Ranking minibinder variants against a Comamonas C40 family peptidase

The target was a C40 family peptidase from Comamonas: MDHHTAAARRPFLLWALSASALLAGCGSSPPRTARQEGGQRSAGGTSTSPRVDSGVVPINLGLSGELREALYARVMLVVNTPYTYGGNTPEGGFDCSGLIQYAIQGITTRRLPRTTAQWAGVSAEIDRGDLKRGDFVFFNTMGGRYSHMGIYAGNNQFVHAPSSGGVVKTVSLANPYFSRRFTEARTIFDA

The starting minibinder was: SRRAKLRRTRRKMKKYYDRIMANNAKGGFTPRLMKILRKLIKQMEKYQDKRENGTDDDDDSVYDDFDFLDEPFDREDARNNQ

Predicted complex (target, then binder):
Amino acid sequence: MDHHTAAARRPFLLWALSASALLAGCGSSPPRTARQEGGQRSAGGTSTSPRVDSGVVPINLGLSGELREALYARVMLVVNTPYTYGGNTPEGGFDCSGLIQYAIQGITTRRLPRTTAQWAGVSAEIDRGDLKRGDFVFFNTMGGRYSHMGIYAGNNQFVHAPSSGGVVKTVSLANPYFSRRFTEARTIFDA
Amino acid sequence: SRRAKLRRTRRKMKKYYDRIMANNAKGGFTPRLMKILRKLIKQMEKYQDKRENGTDDDDDSVYDDFDFLDEPFDREDARNNQ
């Protein structure tokens, strides 16, 4: 009897999560909580270099590149975990930045950012062609430069927790939706 | 079966991941364990790729159709876009 109501019920929670009470699909989506975090303090004049302003100065966490595969392995172990707004555990599900927080929590003892914009603030911009496994990819899916993120998997693919009704999964950067919305590649690893 | 191989590979991968992290927490690094982990990752990717191309069985994880749309995530993203 499990009839699948079309889009209306496809996501578990089309319902009240639409209520603005759940302000962000990803923990970092609502720049509102990160509003002063430099959602736009920038006066960026350069076309390619990272804009240097008080809110977005890249302060790379500086993890050893030897840990790239371990970070990726942890992400792969939670593929197919349901998306849950505000989630950051396998048992509770993940939102986009909660997946990142979970993946990195085992690698360092530092207090980790929770929102996508905060993750941009502790990573350094790199050219998209320099992406390596474990680096971050960011997208403008909701009107902000850092409204969504994932972890680069290699072979022009990334892993992310997409949205309600979805699961952690691998997607191609050539996917038209994400390709049009790609904003930045960033790394938390030492060069 | 492919599902059984995937499940076994995931268990091994978790086992080696946990050992690597335990050594990392002590300030140590074990290149040999990392080399094994990389092989398990390749194996995992191989099994997942065959799953996409072929004969999935009764695994619920096949609900991966959400990234096929060229559309915005109008349903979820629209709510998240508030």
């Amino acid at each position: 009897m499990d009839h699948h109501t079309a889009a209306a019920r496809r996501p578990f929670l089309l319902w009240a999560l639409s209520a603005s009470a759940l302000l962000a699909g990803c923990g970092s989506s609502p720049p509102r909580t990160a509003r002063q975090e430099g959602g736009q303090r920038s006066a960026g004049g350069t076309s390619t270099s990272p804009r240097v302003d008080s809110g977005v100065v890249p302060i790379n966490l500086g993890l050893s590149g030897e840990l790239r595969e371990a970070l990726y392995a942890r992400v792969m172990l939670v593929v197919n975990t349901p998306y849950t707004y505000g989630g950051n555990t396998p048992e509770g599900g993940f939102d986009c930045s909660g997946l990142i927080q979970y993946a990195i929590q085992g690698i360092t003892t530092r207090r980790l950012p929770r929102t996508t914009a905060q993750w941009a603030g502790v990573s350094a911009e790199i050219d998209r062609g320099d992406l390596k496994r474990g680096d971050f990819v960011f997208f403008n899916t909701m009107g902000g430069r850092y409204s969504h993120m994932g972890i680069y998997a290699g072979n022009n693919q990334f892993v992310h927790a997409p949205s309600s009704g979805g699961v952690v999964k691998t997607v191609s950067l050539a996917n038209p939706y994400f390709s049009r919305r790609f904003t930045e590649a960033r790394t938390i690893f030492d060069a | 079966s492919r599902r059984a191989k995937l499940r076994r590979t995931r268990r091994k991968m978790k086992k080696y991941y946990d050992r690597i992290m335990a050594n990392n927490a002590k300030g140590g690094f074990t290149p040999r364990l990392m080399k094994i982990l990389r092989k398990l990752i390749k194996q995992m990717e191989k099994y997942q790729d065959k799953r996409e191309n072929g004969t999935d069985d009764d695994d619920d994880s096949v609900y991966d159709d959400f990234d096929f749309l060229d559309e915005p995530f109008d349903r979820e993203d629209a709510r998240n876009n508030q």

Every structure and outcome described here came from a model's prediction, not from an experiment.

Round 1. With R38I and F73L introduced into the starting design, the first reference, the predicted verdict for binding was impairment. Binder R38, on helix 2, had rested against target E69, and isoleucine still did so in a shifted pose. Binder position 73, on helix 3, made no lasting contact either way. That made R38I the likelier culprit, although the contacts showed no clear cause. Neither mutation was kept.

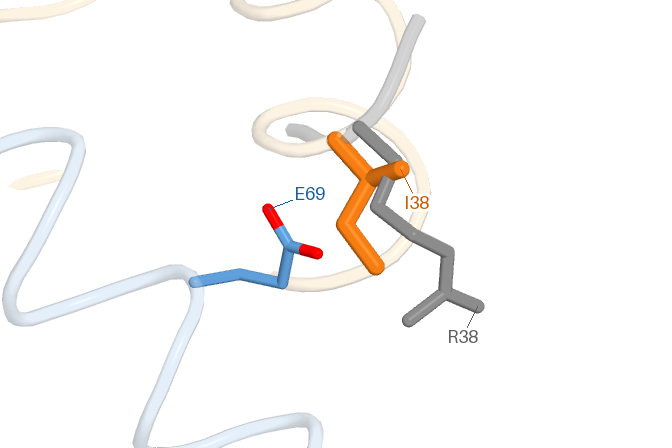
R38I beside target E69, with the old side chain in gray, the new one in orange and the target's residues in blue. Each close-up shows one of several predicted models, with close polar atoms joined by dashes; some don't hold up in repeat predictions, and the text doesn't count them.

Round 2. Modelled engagement of the target by the R38E variant persisted roughly unchanged. The glutamate lost the contact with target E69, as might be expected of like charges, and the binder adopted a different pose. Since even a charge reversal was tolerated, a positive charge here appeared dispensable. The starting design remained the reference.

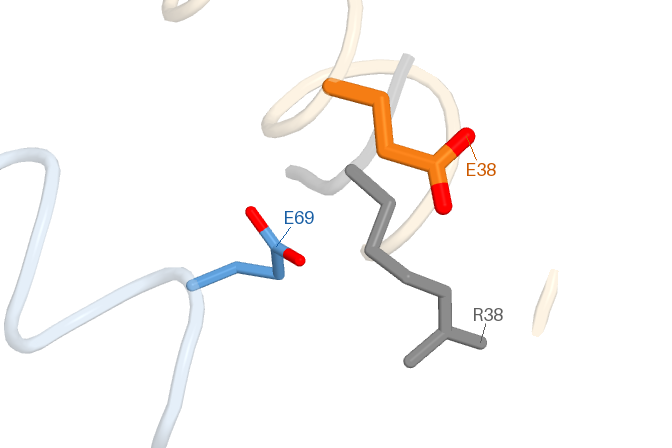
R38E shown with target E69.

Round 3. Grafting E76Y onto the reference left its predicted grip on the target about the same. The pose shifted, but neither glutamate nor tyrosine at this helix 3 position held a contact with the target. An aromatic ring generally needs a surface to lie against before it can contribute, and this one apparently found none. It was not carried forward.

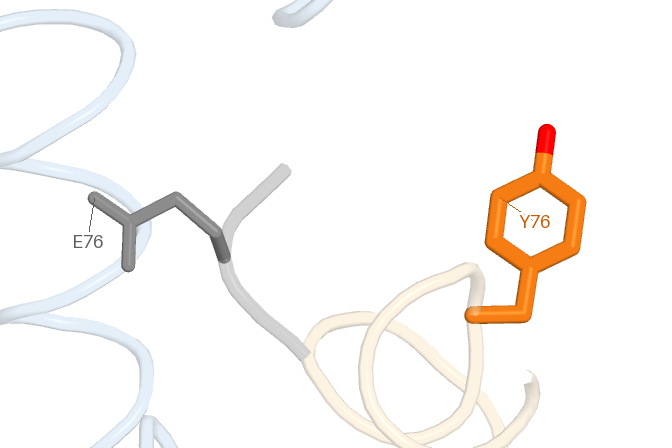
E76Y, with the old binder laid onto the new pose and no target residue close enough to draw.

Round 4. Applied to this binder, I41Y and R79Y were predicted to be strongly detrimental to binding, and both were dropped. Binder I41, on helix 2, had nestled among target E69, Y72 and A73, whereas binder R79, on helix 3, had no regular partner. The variant could not be placed reliably on the target. The likeliest reading was that tyrosine was too bulky for the space isoleucine filled, though the mutations were not tested separately.

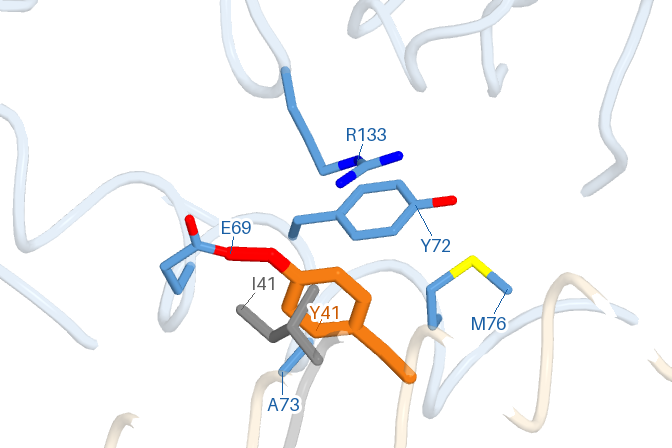
I41Y with target E69, Y72, A73, M76 and R133.

Round 5. When D67W and E76S went into helix 3, the computed verdict for binding was no real change. Neither original residue had engaged the target consistently. In the shifted pose, binder W67 only grazed target N80, and binder S76 still had no partner. Such a glancing touch probably buried too little of the tryptophan to matter, and the reference stood.

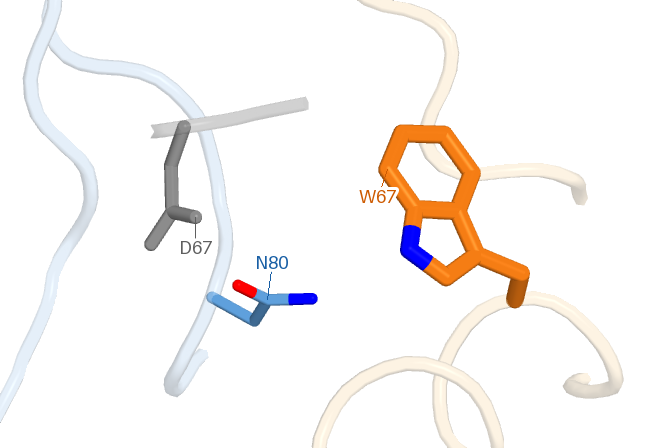
D67W near target N80, with the old binder superimposed on the new pose.

Round 6. For the variant carrying I41H and R75M, predicted engagement of the target waned sharply. No trustworthy pose emerged, so the new contacts could not be read. Binder R75, on helix 3, had not been part of the interface, which again cast suspicion on losing the fit of I41 against target E69, Y72 and A73. A flat, polar histidine was plausibly a poor substitute for a branched aliphatic side chain. The pair was discarded.

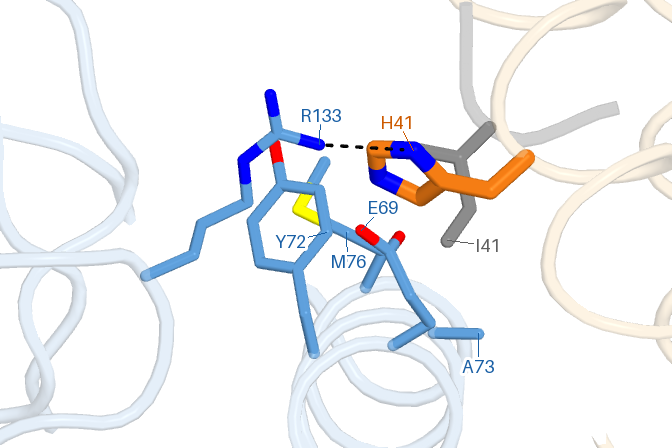
I41H with target E69, Y72, A73, M76 and R133.

Round 7. Adding N80M to the reference made little difference to its modelled hold on the target. This was the binder's own N80, near the end of helix 3, and it formed no persistent target contact as asparagine or as methionine, although the pose moved. The added hydrophobic surface seemed to go unused, and the mutation was left behind.

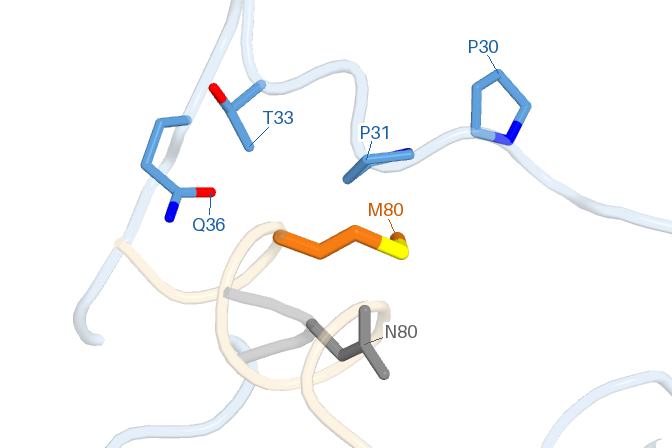
Binder N80M with target P30, P31, T33 and Q36, the old binder overlaid on the new pose.

Round 8. In this binder, E45W with E71K was predicted to be highly detrimental to binding. Binder E45, on helix 2, had hydrogen-bonded to target Y72, leaned on M76 and formed a salt bridge with R133. Tryptophan kept a hydrogen bond to target Y72 and lay against it, but traded the other partners for target A153, N155 and Q157 as the pose shifted. Binder position 71, on helix 3, stayed out of the interface. The large indole may have pushed helix 2 out of its preferred seat, though the E71K charge reversal could not be excluded. Neither was retained.

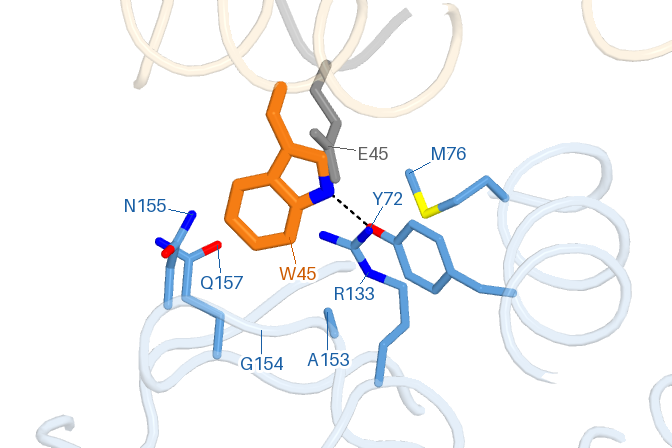
E45W with target Y72, M76, R133, A153, G154, N155 and Q157.

Round 9. Once D59I was introduced, the predicted verdict for binding was improvement, and this variant became the reference. Neither aspartate nor isoleucine at this helix 3 position had a stable target contact, so the effect looked indirect. As the pose shifted, binder R10 gained a hydrogen bond to the backbone of target V79, while binder Y17 gained one to the backbone of target A70 and settled against A73. In exchange, binder R10 and K14 stopped packing against target L77, and binder M13 left target A73. Helix 1 may have been better seated, but the contacts did not reveal how the mutation brought that about.

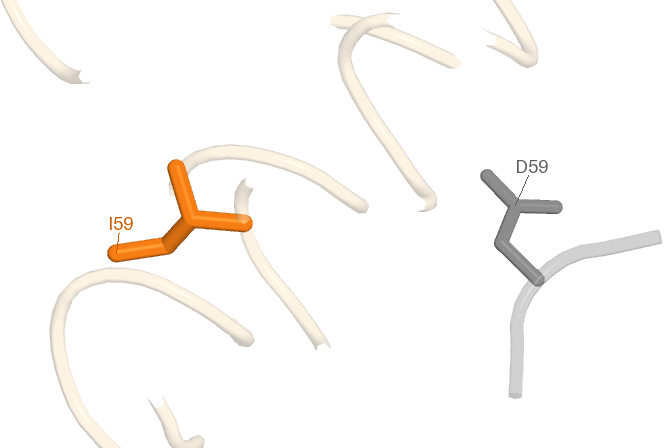
D59I, with the old binder laid onto the new pose and no target residue within drawing range.

Round 10. With Y17E, computed engagement of the target fell steeply. In the reference, binder Y17 on helix 1 had spread across target A70, A73, R74 and L77 and hydrogen-bonded to the A70 backbone. The glutamate variant had no dependable pose and was set aside. Even with target R74 nearby, a carboxylate presumably could not replace a ring covering a largely nonpolar patch.

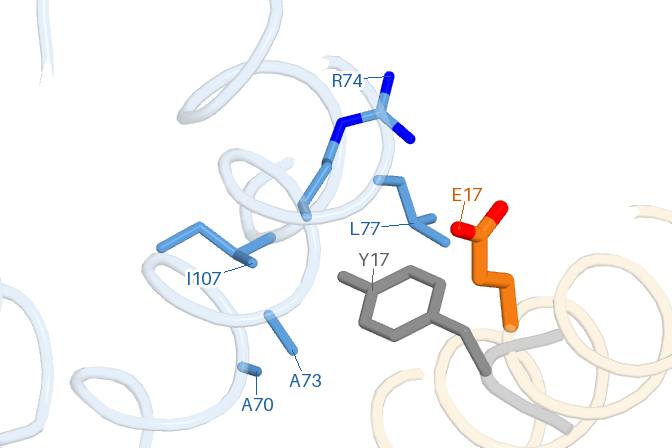
Y17E, with the variant laid onto the earlier design's pose beside target A70, A73, R74, L77 and I107.

Round 11. Grafting Y17Q and R51N onto the reference greatly loosened its predicted grip, and neither was kept. Binder Q17 preserved the hydrogen bond to the target A70 backbone and still met A73 and R74, but no longer packed against A70 or L77. On helix 2, shortening binder R51 removed its contact with target N80. In the shifted pose, binder R10, M13 and K14 regained their earlier packing, but R10 lost its bond to target V79, and binder F29 left target L67 and A70. This suggested that the hydrogen bond could not stand in for the tyrosine ring, although R51N may have shared the blame.

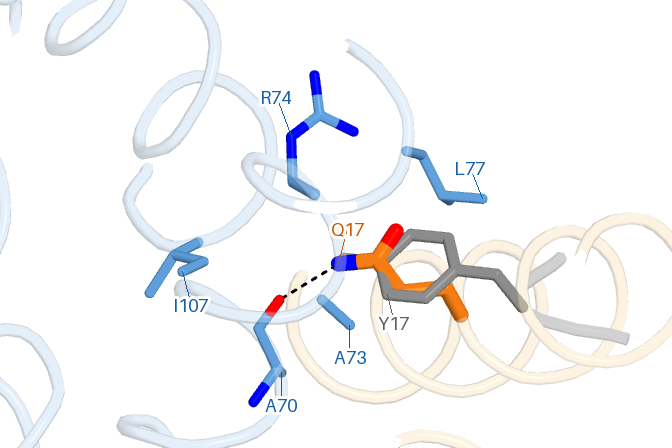
Y17Q with target A70, A73, R74, L77 and I107.

Round 12. Applied together, N24I and E45L were predicted to be about neutral for binding, so the reference was unchanged. Binder N24, on helix 1, had only brushed target L67, and isoleucine lost that touch. Binder L45 gave up the hydrogen bond to target Y72 and the salt bridge to R133, merely skimming Y72 and M76. Binder F29 also came away from target A70, and binder M34 from target E66. Unless the mutations offset each other, the polar contacts of E45 were dispensable, making bulk a better explanation for round 8 than the lost salt bridge.

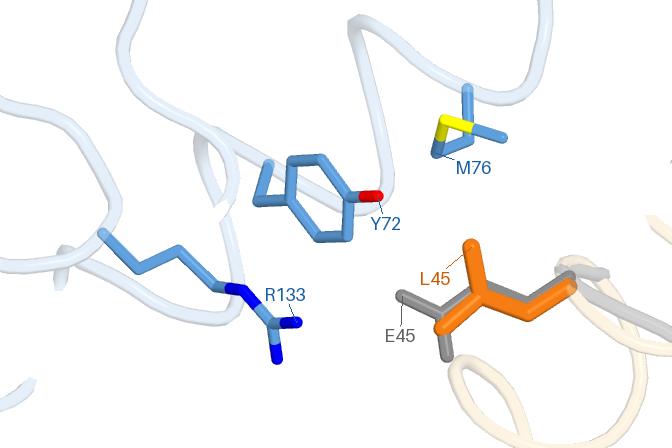
E45L with target Y72, M76 and R133.

Round 13. When F73L was introduced alone, the modelled verdict for binding was essentially no change, and it was not adopted. Neither side chain at this helix 3 position engaged the target, and the contact between binder M34 and target E66 disappeared without evident cost. This pointed further toward R38I, or the combination, as the problem in round 1, with the caveat that the reference now carried D59I.

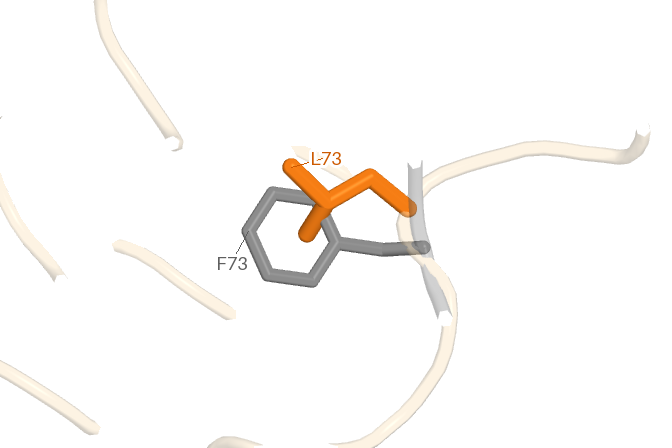
F73L, with the old binder superimposed on the new pose and no target residue near enough to show.

Round 14. For the variant combining N24A and F66L, predicted engagement of the target intensified, and it became the reference. Alanine at binder position 24 dropped the faint contact with target L67, while binder position 66, on helix 3, had no consistent partner before or after. Elsewhere, binder K14 regained target L77 and binder M34 lost target E66. Alanine suits a helix better than asparagine and might have steadied helix 1, but the contacts offered little explanation, and neither mutation could be credited alone.

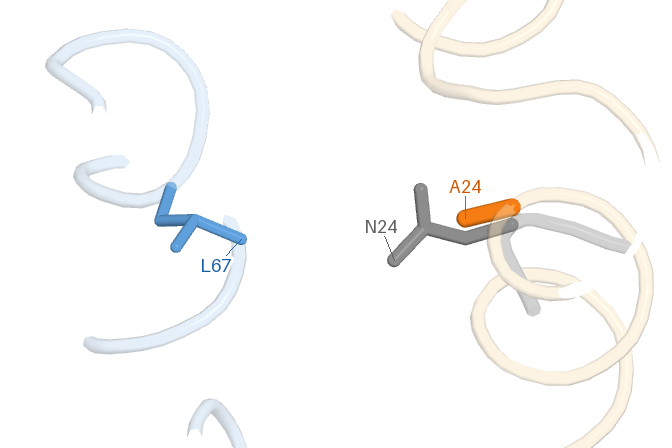
N24A shown with target L67.

Round 15. Placing F29M and E52D on the reference left its expected grip much as it was. Binder F29, in a loop, had lain against target E66, L67 and A70, whereas methionine only just reached E66 and A70. Binder M34 picked up target E66, perhaps compensating, and binder position 52 on helix 2 stayed uninvolved. A flexible hydrophobic side chain seemed adequate in the loop, but neither mutation was carried forward.

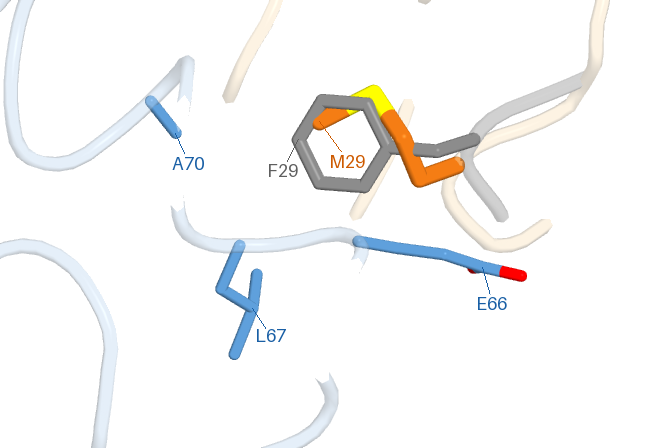
F29M with target E66, L67 and A70.

Round 16. Applied to this binder, M44I was predicted to be roughly neutral for binding. At this helix 2 position, isoleucine covered target A73, M76 and L77 just as methionine had, which suggested that the nonpolar patch accepted either shape. Binder Q48 moved its hydrogen bond from target N80 to the M76 backbone, binder M13 replaced K14 against target L77, and binder F29 lost target A70. The reference kept its methionine.

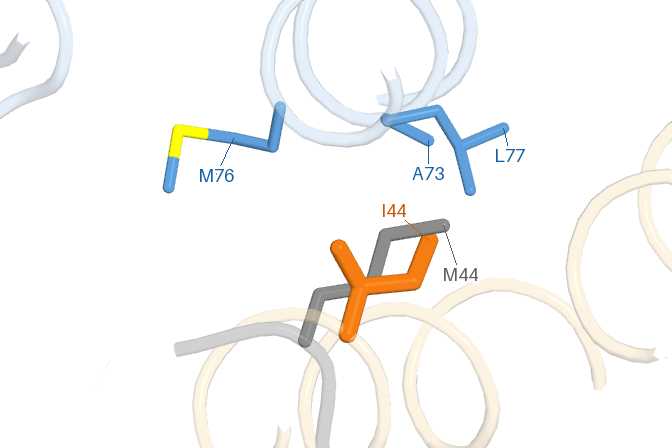
M44I with target A73, M76 and L77.

Round 17. With L37P and D49E introduced into helix 2, the predicted verdict for binding was severe impairment, and both were rejected. Binder L37 had sat against target E69 and A70, but proline held no contact and the binder took up a different pose. Binder position 49 had no target partner with either acid. Proline was the more probable cause, since it both removed the leucine side chain and lacked the backbone NH that a helix relies on.

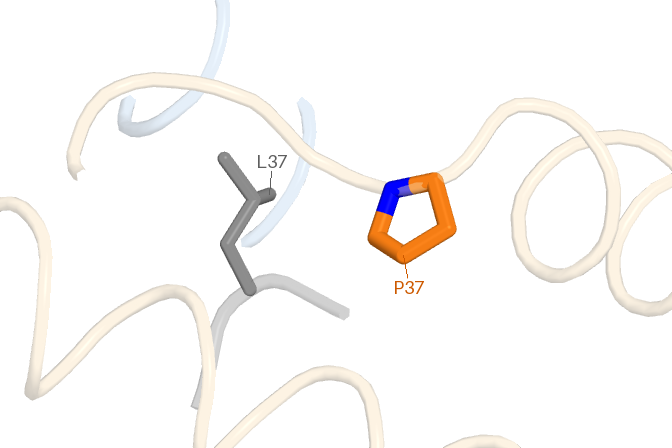
L37P, with the old binder overlaid on the new pose and no target residue close enough to appear.

The best design overall was the round 14 variant, which carried N24A, D59I and F66L and was predicted to bind far better than the start, with a confidently modelled interface. Its sequence was: SRRAKLRRTRRKMKKYYDRIMANAAKGGFTPRLMKILRKLIKQMEKYQDKRENGTDDDIDSVYDDLDFLDEPFDREDARNNQ

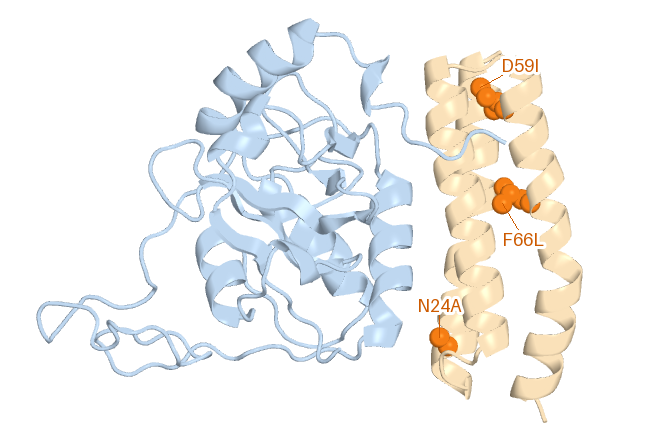
The whole final complex, with the target in pale blue, the binder in pale orange and the side chains that differ from the start as orange spheres.

Against this target, the predictions favored nonpolar coverage of the helical face running from E66 to L77. On binder helix 1, that meant tyrosine at position 17, lying across target A70, A73, R74 and L77 and hydrogen-bonding to the A70 backbone, flanked by binder K14 and M21. On helix 2, it meant aliphatic side chains: L37 against target E69 and A70, I41 against target E69, Y72 and A73, and methionine or isoleucine at position 44 against target A73, M76 and L77.

Around that core, the predictions were more permissive. Binder position 29 accepted phenylalanine or methionine, position 38 arginine or glutamate, and position 45 glutamate or leucine, despite the glutamate's salt bridge to target R133. Binder Q48 and R51 reached the target loop around N80, but their individual worth was not established. The retained mutations all lay outside the stable contacts, so positions away from the interface also mattered.

The predictions disfavored variants with glutamate or glutamine in place of binder Y17, a ring at position 41, tryptophan at 45, proline at 37 and, less strongly, isoleucine at 38. Of those, only Y17E was tested alone, so the other warnings were inferences from paired mutations.